# Mutations in a minibinder against an Activator of Hsp90 ATPase homologue 1/2-like C-terminal domain-containing protein

The starting design was a 65-residue, three-helix minibinder: MVSEEEMKRLFRKAAREVRRNRGNSSYRGEEWLAFLTFFPLYRKHGGNDLSEFLRLFKEVIEELR

It was modelled against this target sequence: MTNALDLTAPVDTLAMEFTREFDAPVEALFRAHADPELVKQWLGPHGLEMEISEWNFTSHGGYRYTHSNDQGTFGFNGTFHTVRDNEFIVQTFEFEGAPDMVNIEYMWFEDLGNGRSRLRGRSICPNTEARDALLSSGMEGGMTEGYEKLDELLKNL

Predicted complex (target, then binder):
């Protein structure tokens, strides 16, 4: 399908970059990232329960959530540096199992017309070891599964 | 850190639970969930070398495919 995740990691950078197209208006795609009740439905692969303890989705706000299964609870937190409705988010991201390894995430929400949209992302890792770890972690597969769940969610908005 | 053999044993045990919790779901997200599960376990048992962790992680993941 044309909506496949395309993730790249340019070799002389600390970046991972991706694009994903969606069969939904950009406003719906953005809302699915903004509303914690929607985020809980799609973020992450199957087999995790998500709880959100902080979600201040505004410029200079913050967030914290957990994903959990029978093996444990995995915490994630960050700040929203910039939130521009239907357009753009800059946030930080930290997996609490690997504390102080903080990524800076840039997300552009693009209107493709005809009820379609594109998410473009760039994640800047703190160092090359952190980037290589994420590239080797199966992260792309987790993102793929999450965005497929998002496809289903967006059909019902 | 415990021995590599013991660490991989712990990883294999955790991987079986990850797989059980996913039921008939797609395998694409399984590796990421294992990563999230294994890394804190590695740190809990004295691991502090990211390159070592990634090698052990990949060895276990490939055994389980």
């Amino acid at each position: 399908m044309t909506n496949a995740l395309d993730l790249t990691a340019p070799v002389d950078t600390l970046a991972m970059e991706f694009t994903r197209e969606f069969d939904a208006p950009v406003e719906a795609l953005f809302r699915a990232h903004a509303d914690p009740e929607l985020v809980k439905q799609w973020l992450g692969p199957h087999g995790l329960e998500m709880e959100i303890s902080e979600w201040n989705f505004t410029s200079h706000g913050g967030y914290r959530y957990t994903h959990s299964n029978d093996q444990g609870t995995f915490g994630f937190n960050g700040t929203f540096h910039t939130v521009r409705d239907n357009e753009f988010i800059v946030q930080t991201f930290e997996f609490e199992g690997a504390p102080d390894m903080v990524n800076i995430e840039y997300m552009w929400f693009e209107d493709l017309g005809n009820g379609r949209s594109r998410l473009r992302g760039r994640s800047i890792c703190p160092n090359t070891e952190a980037r290589d770890a994420l590239l080797s972690s199966g992260m792309e597969g987790g993102m793929t599964e999450g965005y497929e769940k998002l496809d289903e969610l967006l059909k019902n908005l | 850190m415990v021995s590599e053999e013991e660490m991989k044993r712990l990883f294999r045990k955790a991987a079986r639970e990850v797989r059980r919790n996913r039921g008939n779901s797609s395998y694409r997200g399984e590796e990421w969930l294992a990563f999230l599960t294994f890394f804190p376990l590695y740190r809990k048992h004295g691991g502090n070398d990211l390159s070592e962790f990634l090698r052990l992680f990949k060895e276990v993941i490939e055994e389980l495919r």

Binder helix 2 formed the center of the interface, with W32 against target P45 and M139, and L36 against target F74, F76 and F95. Helix 1 reached target D70, Q71 and E145, while helix 3 lay along target E129, A133 and S137. All structures and binding effects were computed, and none was measured.

Each mutant was made from the current lead, initially the starting design. Mutations always refer to the binder.

## 1. G29K/L36T

G29K/L36T scored far below the starting design. The complex could not be modelled reliably. Lysine may have crowded the space beside target P45, G141 and G142, while threonine would offer the target's three phenylalanines less nonpolar surface than leucine had.

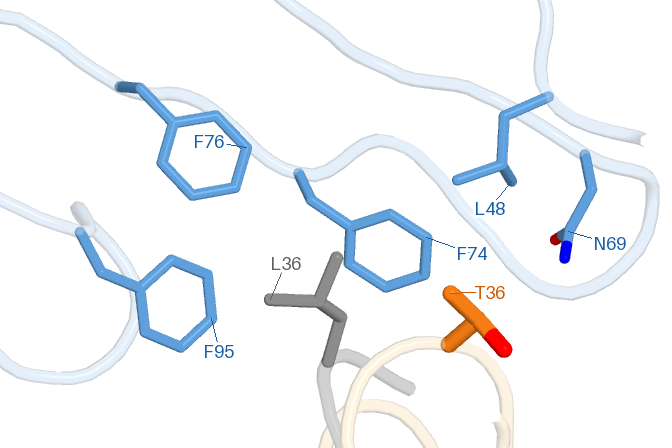
L36T, with the old side chain gray, the new one orange, and target L48, N69, F74, F76 and F95 blue. Here and below, any dashes link polar atoms that lie close in one sampled model; the text goes by what most predictions agree on, which may be fewer bonds.

## 2. G29A/E31Q/P40N

G29A/E31Q/P40N was computed to be favorable and became the current lead. In helix 2, A29 rested against target P45, which glycine had only grazed. Q31 hydrogen-bonded to the target S136 backbone, and N40 exchanged proline's contact with target F95 for F74 packing and a bond to the T73 backbone. Together these gains apparently outweighed the loss of binder R22's bonds.

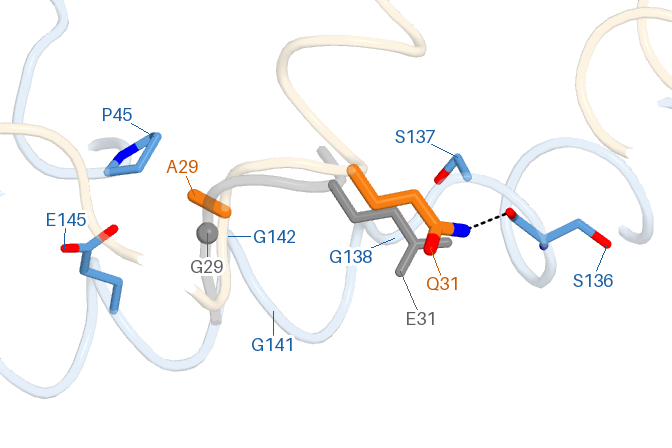
G29A and E31Q near target P45, S136, S137 and G138.

## 3. N21Q/T37V

N21Q/T37V was superior by the score and was carried forward. Binder Q21 remained peripheral, whereas V37 kept threonine's contact with target F74 and added Q71. A methyl in place of a hydroxyl plausibly suited the aromatic neighbor. Binder R22 also recovered its bonds to target E145 and the H46 backbone.

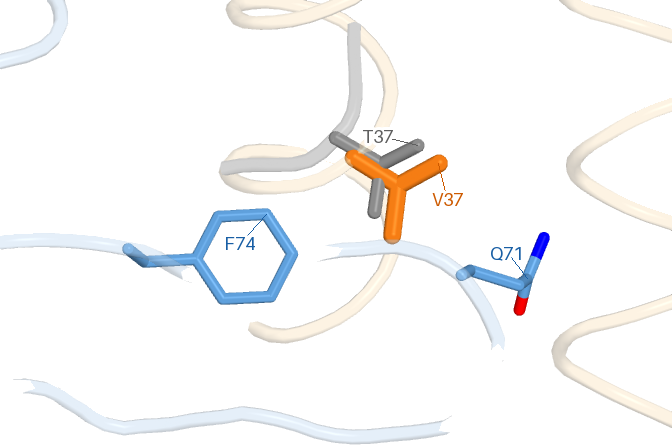
T37V beside target Q71 and F74.

## 4. E17R/R22P/A29L

E17R/R22P/A29L was computed to be strongly unfavorable. R17 gained a salt bridge to target D70, but P22 lost arginine's bonds to target H46 and E145, and L29 kept none of alanine's packing. Proline may have disturbed helix 1, and leucine may have been too bulky.

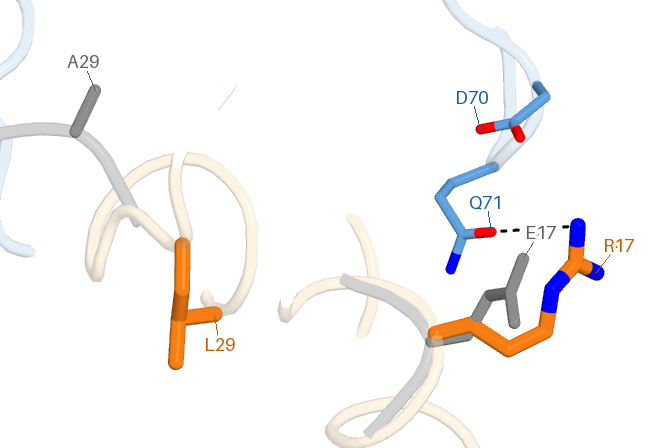
A29L and E17R with target D70 and Q71, the old binder superposed on the new pose.

## 5. R28T/N40L

R28T/N40L scored far below the current lead. No dependable placement emerged. Threonine could not replace R28's salt bridge to target E148, nor could leucine's side chain hydrogen-bond to the target T73 backbone, so helix 2 probably lost two polar anchors.

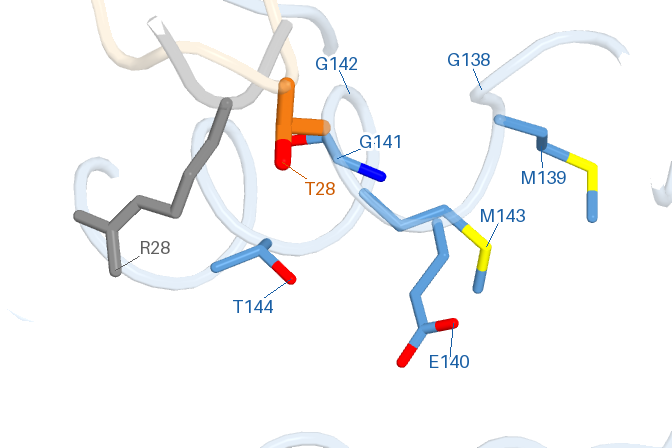
R28T near target G141 and T144, the mutant superposed on the earlier pose.

## 6. E17D/R28Y

By the score, E17D/R28Y was greatly inferior. The shorter D17 scarcely reached target Q71. Y28 only brushed the target's glycines, giving up arginine's contacts with target T144 and E148, which suggested that positive charge mattered here.

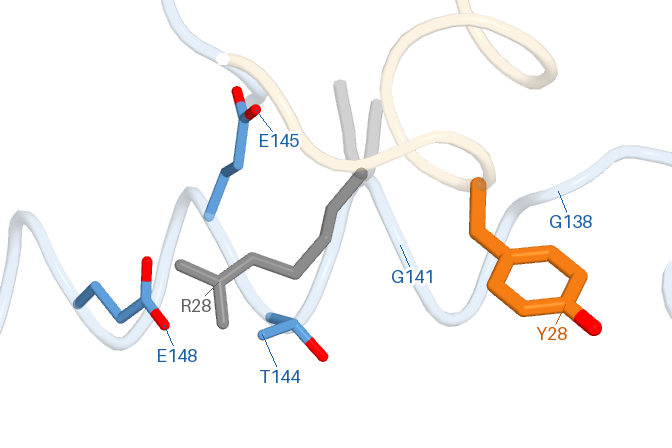
R28Y with target G138, G141, T144 and E148.

## 7. L33I/L54V

L33I/L54V scored above the current lead and replaced it. I33 retained target L48 and added P45, perhaps because its branching fitted this nonpolar loop better. In helix 3, the smaller V54 kept target A133 but released D132, and binder K58 gained packing against target S136.

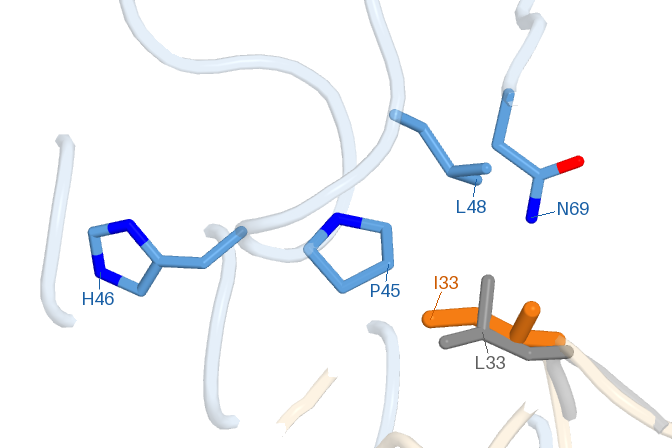
L33I beside target P45 and L48.

## 8. A14I/A29M

A14I/A29M was computed to be unfavorable. I14 packed against target Q71 where alanine had made a backbone hydrogen bond. M29 lost contact with target P45 and E145, and binder R22 lost both bonds, consistent with a long side chain displacing this region.

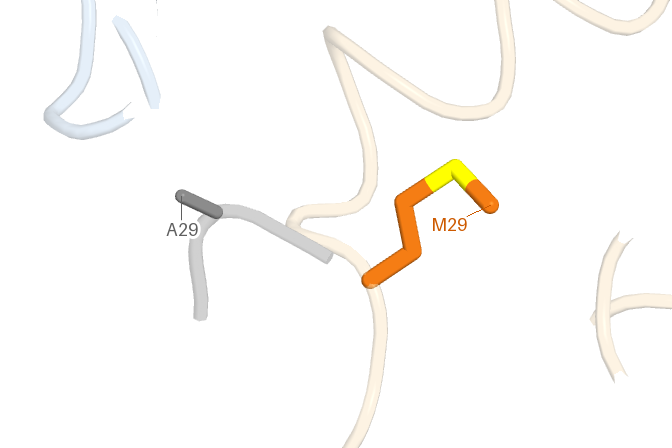
A29M, with the old binder superposed on the new pose and no target residue near enough to draw.

## 9. R16A/E17K

R16A/E17K scored about level with the current lead, which was retained. Position 16 made no lasting contact before or after. K17 formed a salt bridge with target D70, but binder N40 lost its bond to target T73, possibly offsetting the gain.

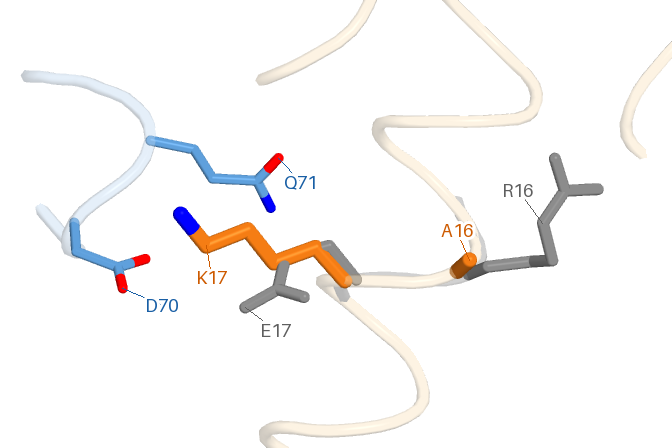
E17K and R16A with target D70 and Q71.

## 10. S26T/I33E/F39V

S26T/I33E/F39V was computed to be roughly neutral and was not kept. Binder loop residue 26 stayed marginal. E33 traded packing against target P45 for a hydrogen bond to N69, while V39 held target F95 and G97 but lost A98. The new polar contact may have compensated for reduced packing.

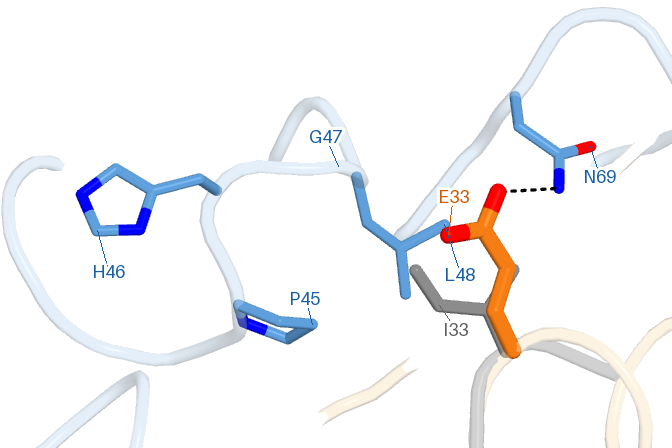
I33E near target P45, L48 and N69.

## 11. F35K/L36Y

F35K/L36Y was far inferior by the score. Its binding mode was uncertain. Lysine replaced a ring that had rested on target S137, and tyrosine's bulk and hydroxyl may have fitted poorly in leucine's place among target F74, F76 and F95.

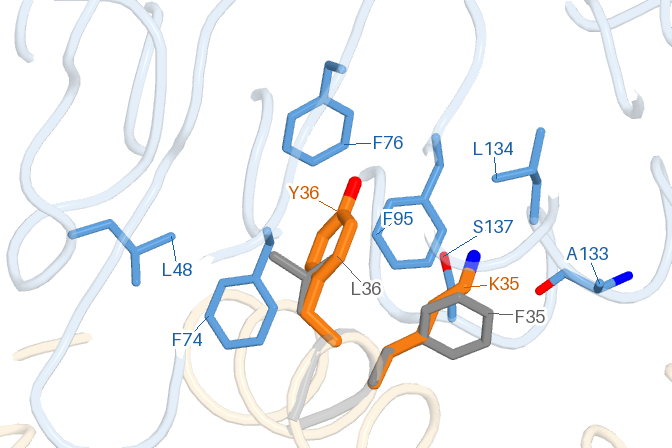
L36Y and F35K with target F74, F76, F95 and S137, the mutant superposed on the earlier pose.

## 12. E17P/A29I

E17P/A29I scored below the current lead. P17 still touched target Q71, although proline can strain a helix. I29 lost alanine's contacts with target P45 and E145, again suggesting limited room.

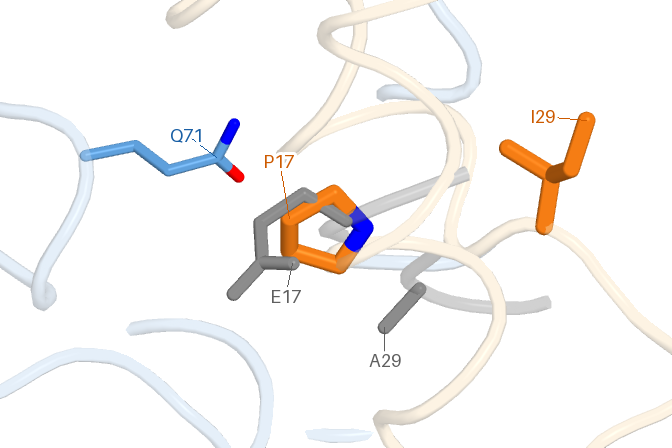
A29I and E17P with target Q71, the old binder superposed on the new pose.

## 13. Q21E/A29G/Q31T

Q21E/A29G/Q31T was comparable by the score, and the current lead stood. E21 hydrogen-bonded to target N69 but approached the like-charged D70. G29 replaced packing with a backbone bond to target E145, and T31 kept target G138 but lost the S136 bond. Gains and losses seemingly balanced.

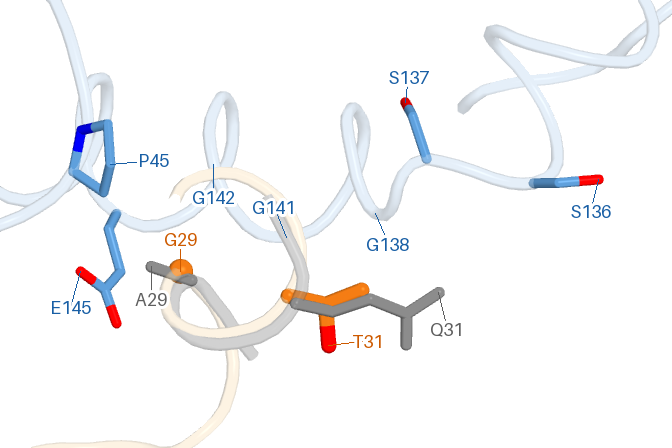
A29G and Q31T near target P45, S136, G138 and E145.

## 14. R22Y/S51A

R22Y/S51A left the score essentially unchanged and was not adopted. Y22 exchanged arginine's bonds for hydrogen bonds to target N69 and the G47 backbone, suggesting that this salt bridge was replaceable. A51 gave up only a glancing contact with target E129.

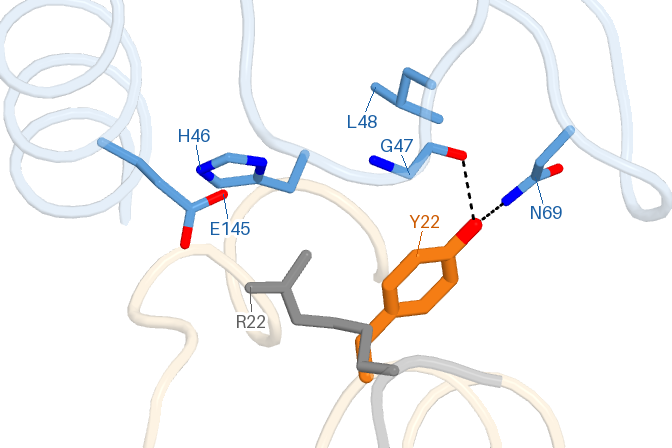
R22Y with target H46, G47, N69 and E145.

## 15. E17K/V54T

E17K/V54T scored on a par with the current lead and did not replace it. K17 again paired with target D70, and T54, similar in shape to valine, kept target A133 and added D132. Hydrogen bonds lost by binder R22 and K58 may have cancelled any benefit.

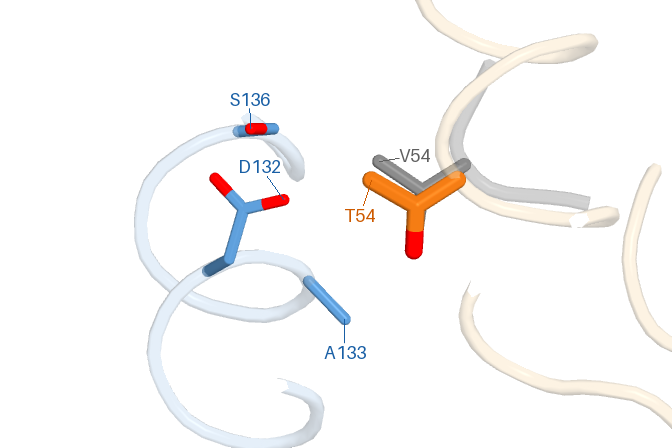
V54T beside target D132, A133 and S136.

## 16. Q21R/V37W/R43N

Q21R/V37W/R43N was inferior by the score. R21 gained a salt bridge to target D70, W37 still met target Q71 and F74, and N43 preserved a bond to the target G97 backbone. However, binder A14 and E17 lost target Q71, possibly because the large indole shifted helix 1.

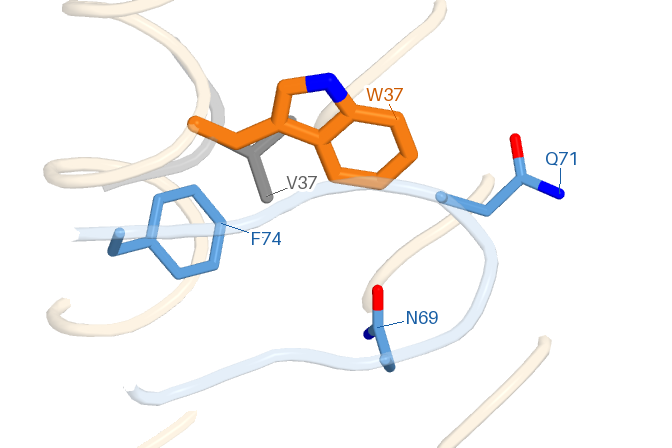
V37W near target N69, Q71 and F74.

## 17. S26W/A29V

S26W/A29V was computed to be highly unfavorable. W26 lost serine's faint contact with target E145, V29 retained alanine's partners, and binder N40 lost its bond to target T73. These modest changes did not explain so large a decline.

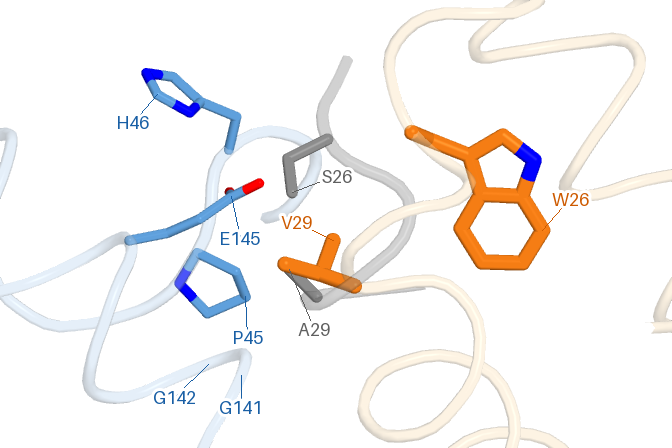
A29V and S26W with target P45, G141, G142 and E145.

## Final design and target preferences

Mutant 7 was the best overall, scoring far above the start with a confidently predicted interface. It carried N21Q/G29A/E31Q/L33I/T37V/P40N/L54V.

Final sequence: MVSEEEMKRLFRKAAREVRRQRGNSSYRAEQWIAFLVFFNLYRKHGGNDLSEFVRLFKEVIEELR

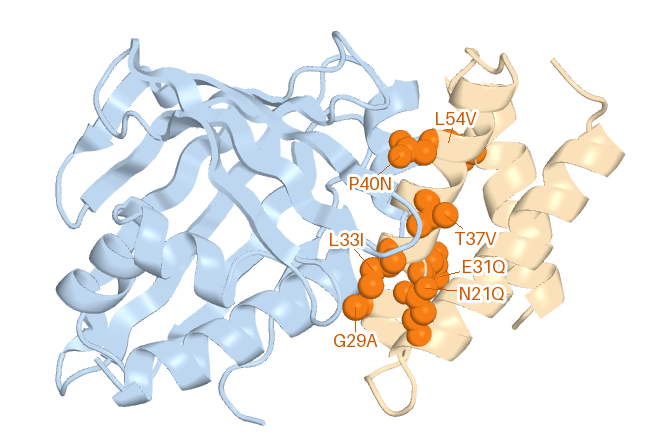
The final complex, with the target pale blue, the binder pale orange and side chains that differ from the start as orange spheres.

Because mutations were always combined, preferences at single positions remain inferences. The predictions favored a nonpolar face on binder helix 2: leucine at 36 against the target's phenylalanines, isoleucine at 33 against target P45 and L48, and valine at 37 against target F74. Binder W32 packed broadly but was never varied.

Around this face, they favored arginine at 28 for target E148, and amides at 31 and 40 for the target backbone at S136 and T73. Alanine or glycine suited position 29. Binder positions 22 and 54 were more permissive, accepting tyrosine and threonine respectively, and added salt bridges to target D70 brought no evident gain.

The predictions argued against anything larger than alanine at 29, threonine or tyrosine at 36, and loss of arginine at 28. They also disfavored proline in helix 1 and, on thinner evidence, tryptophan at 26 or 37.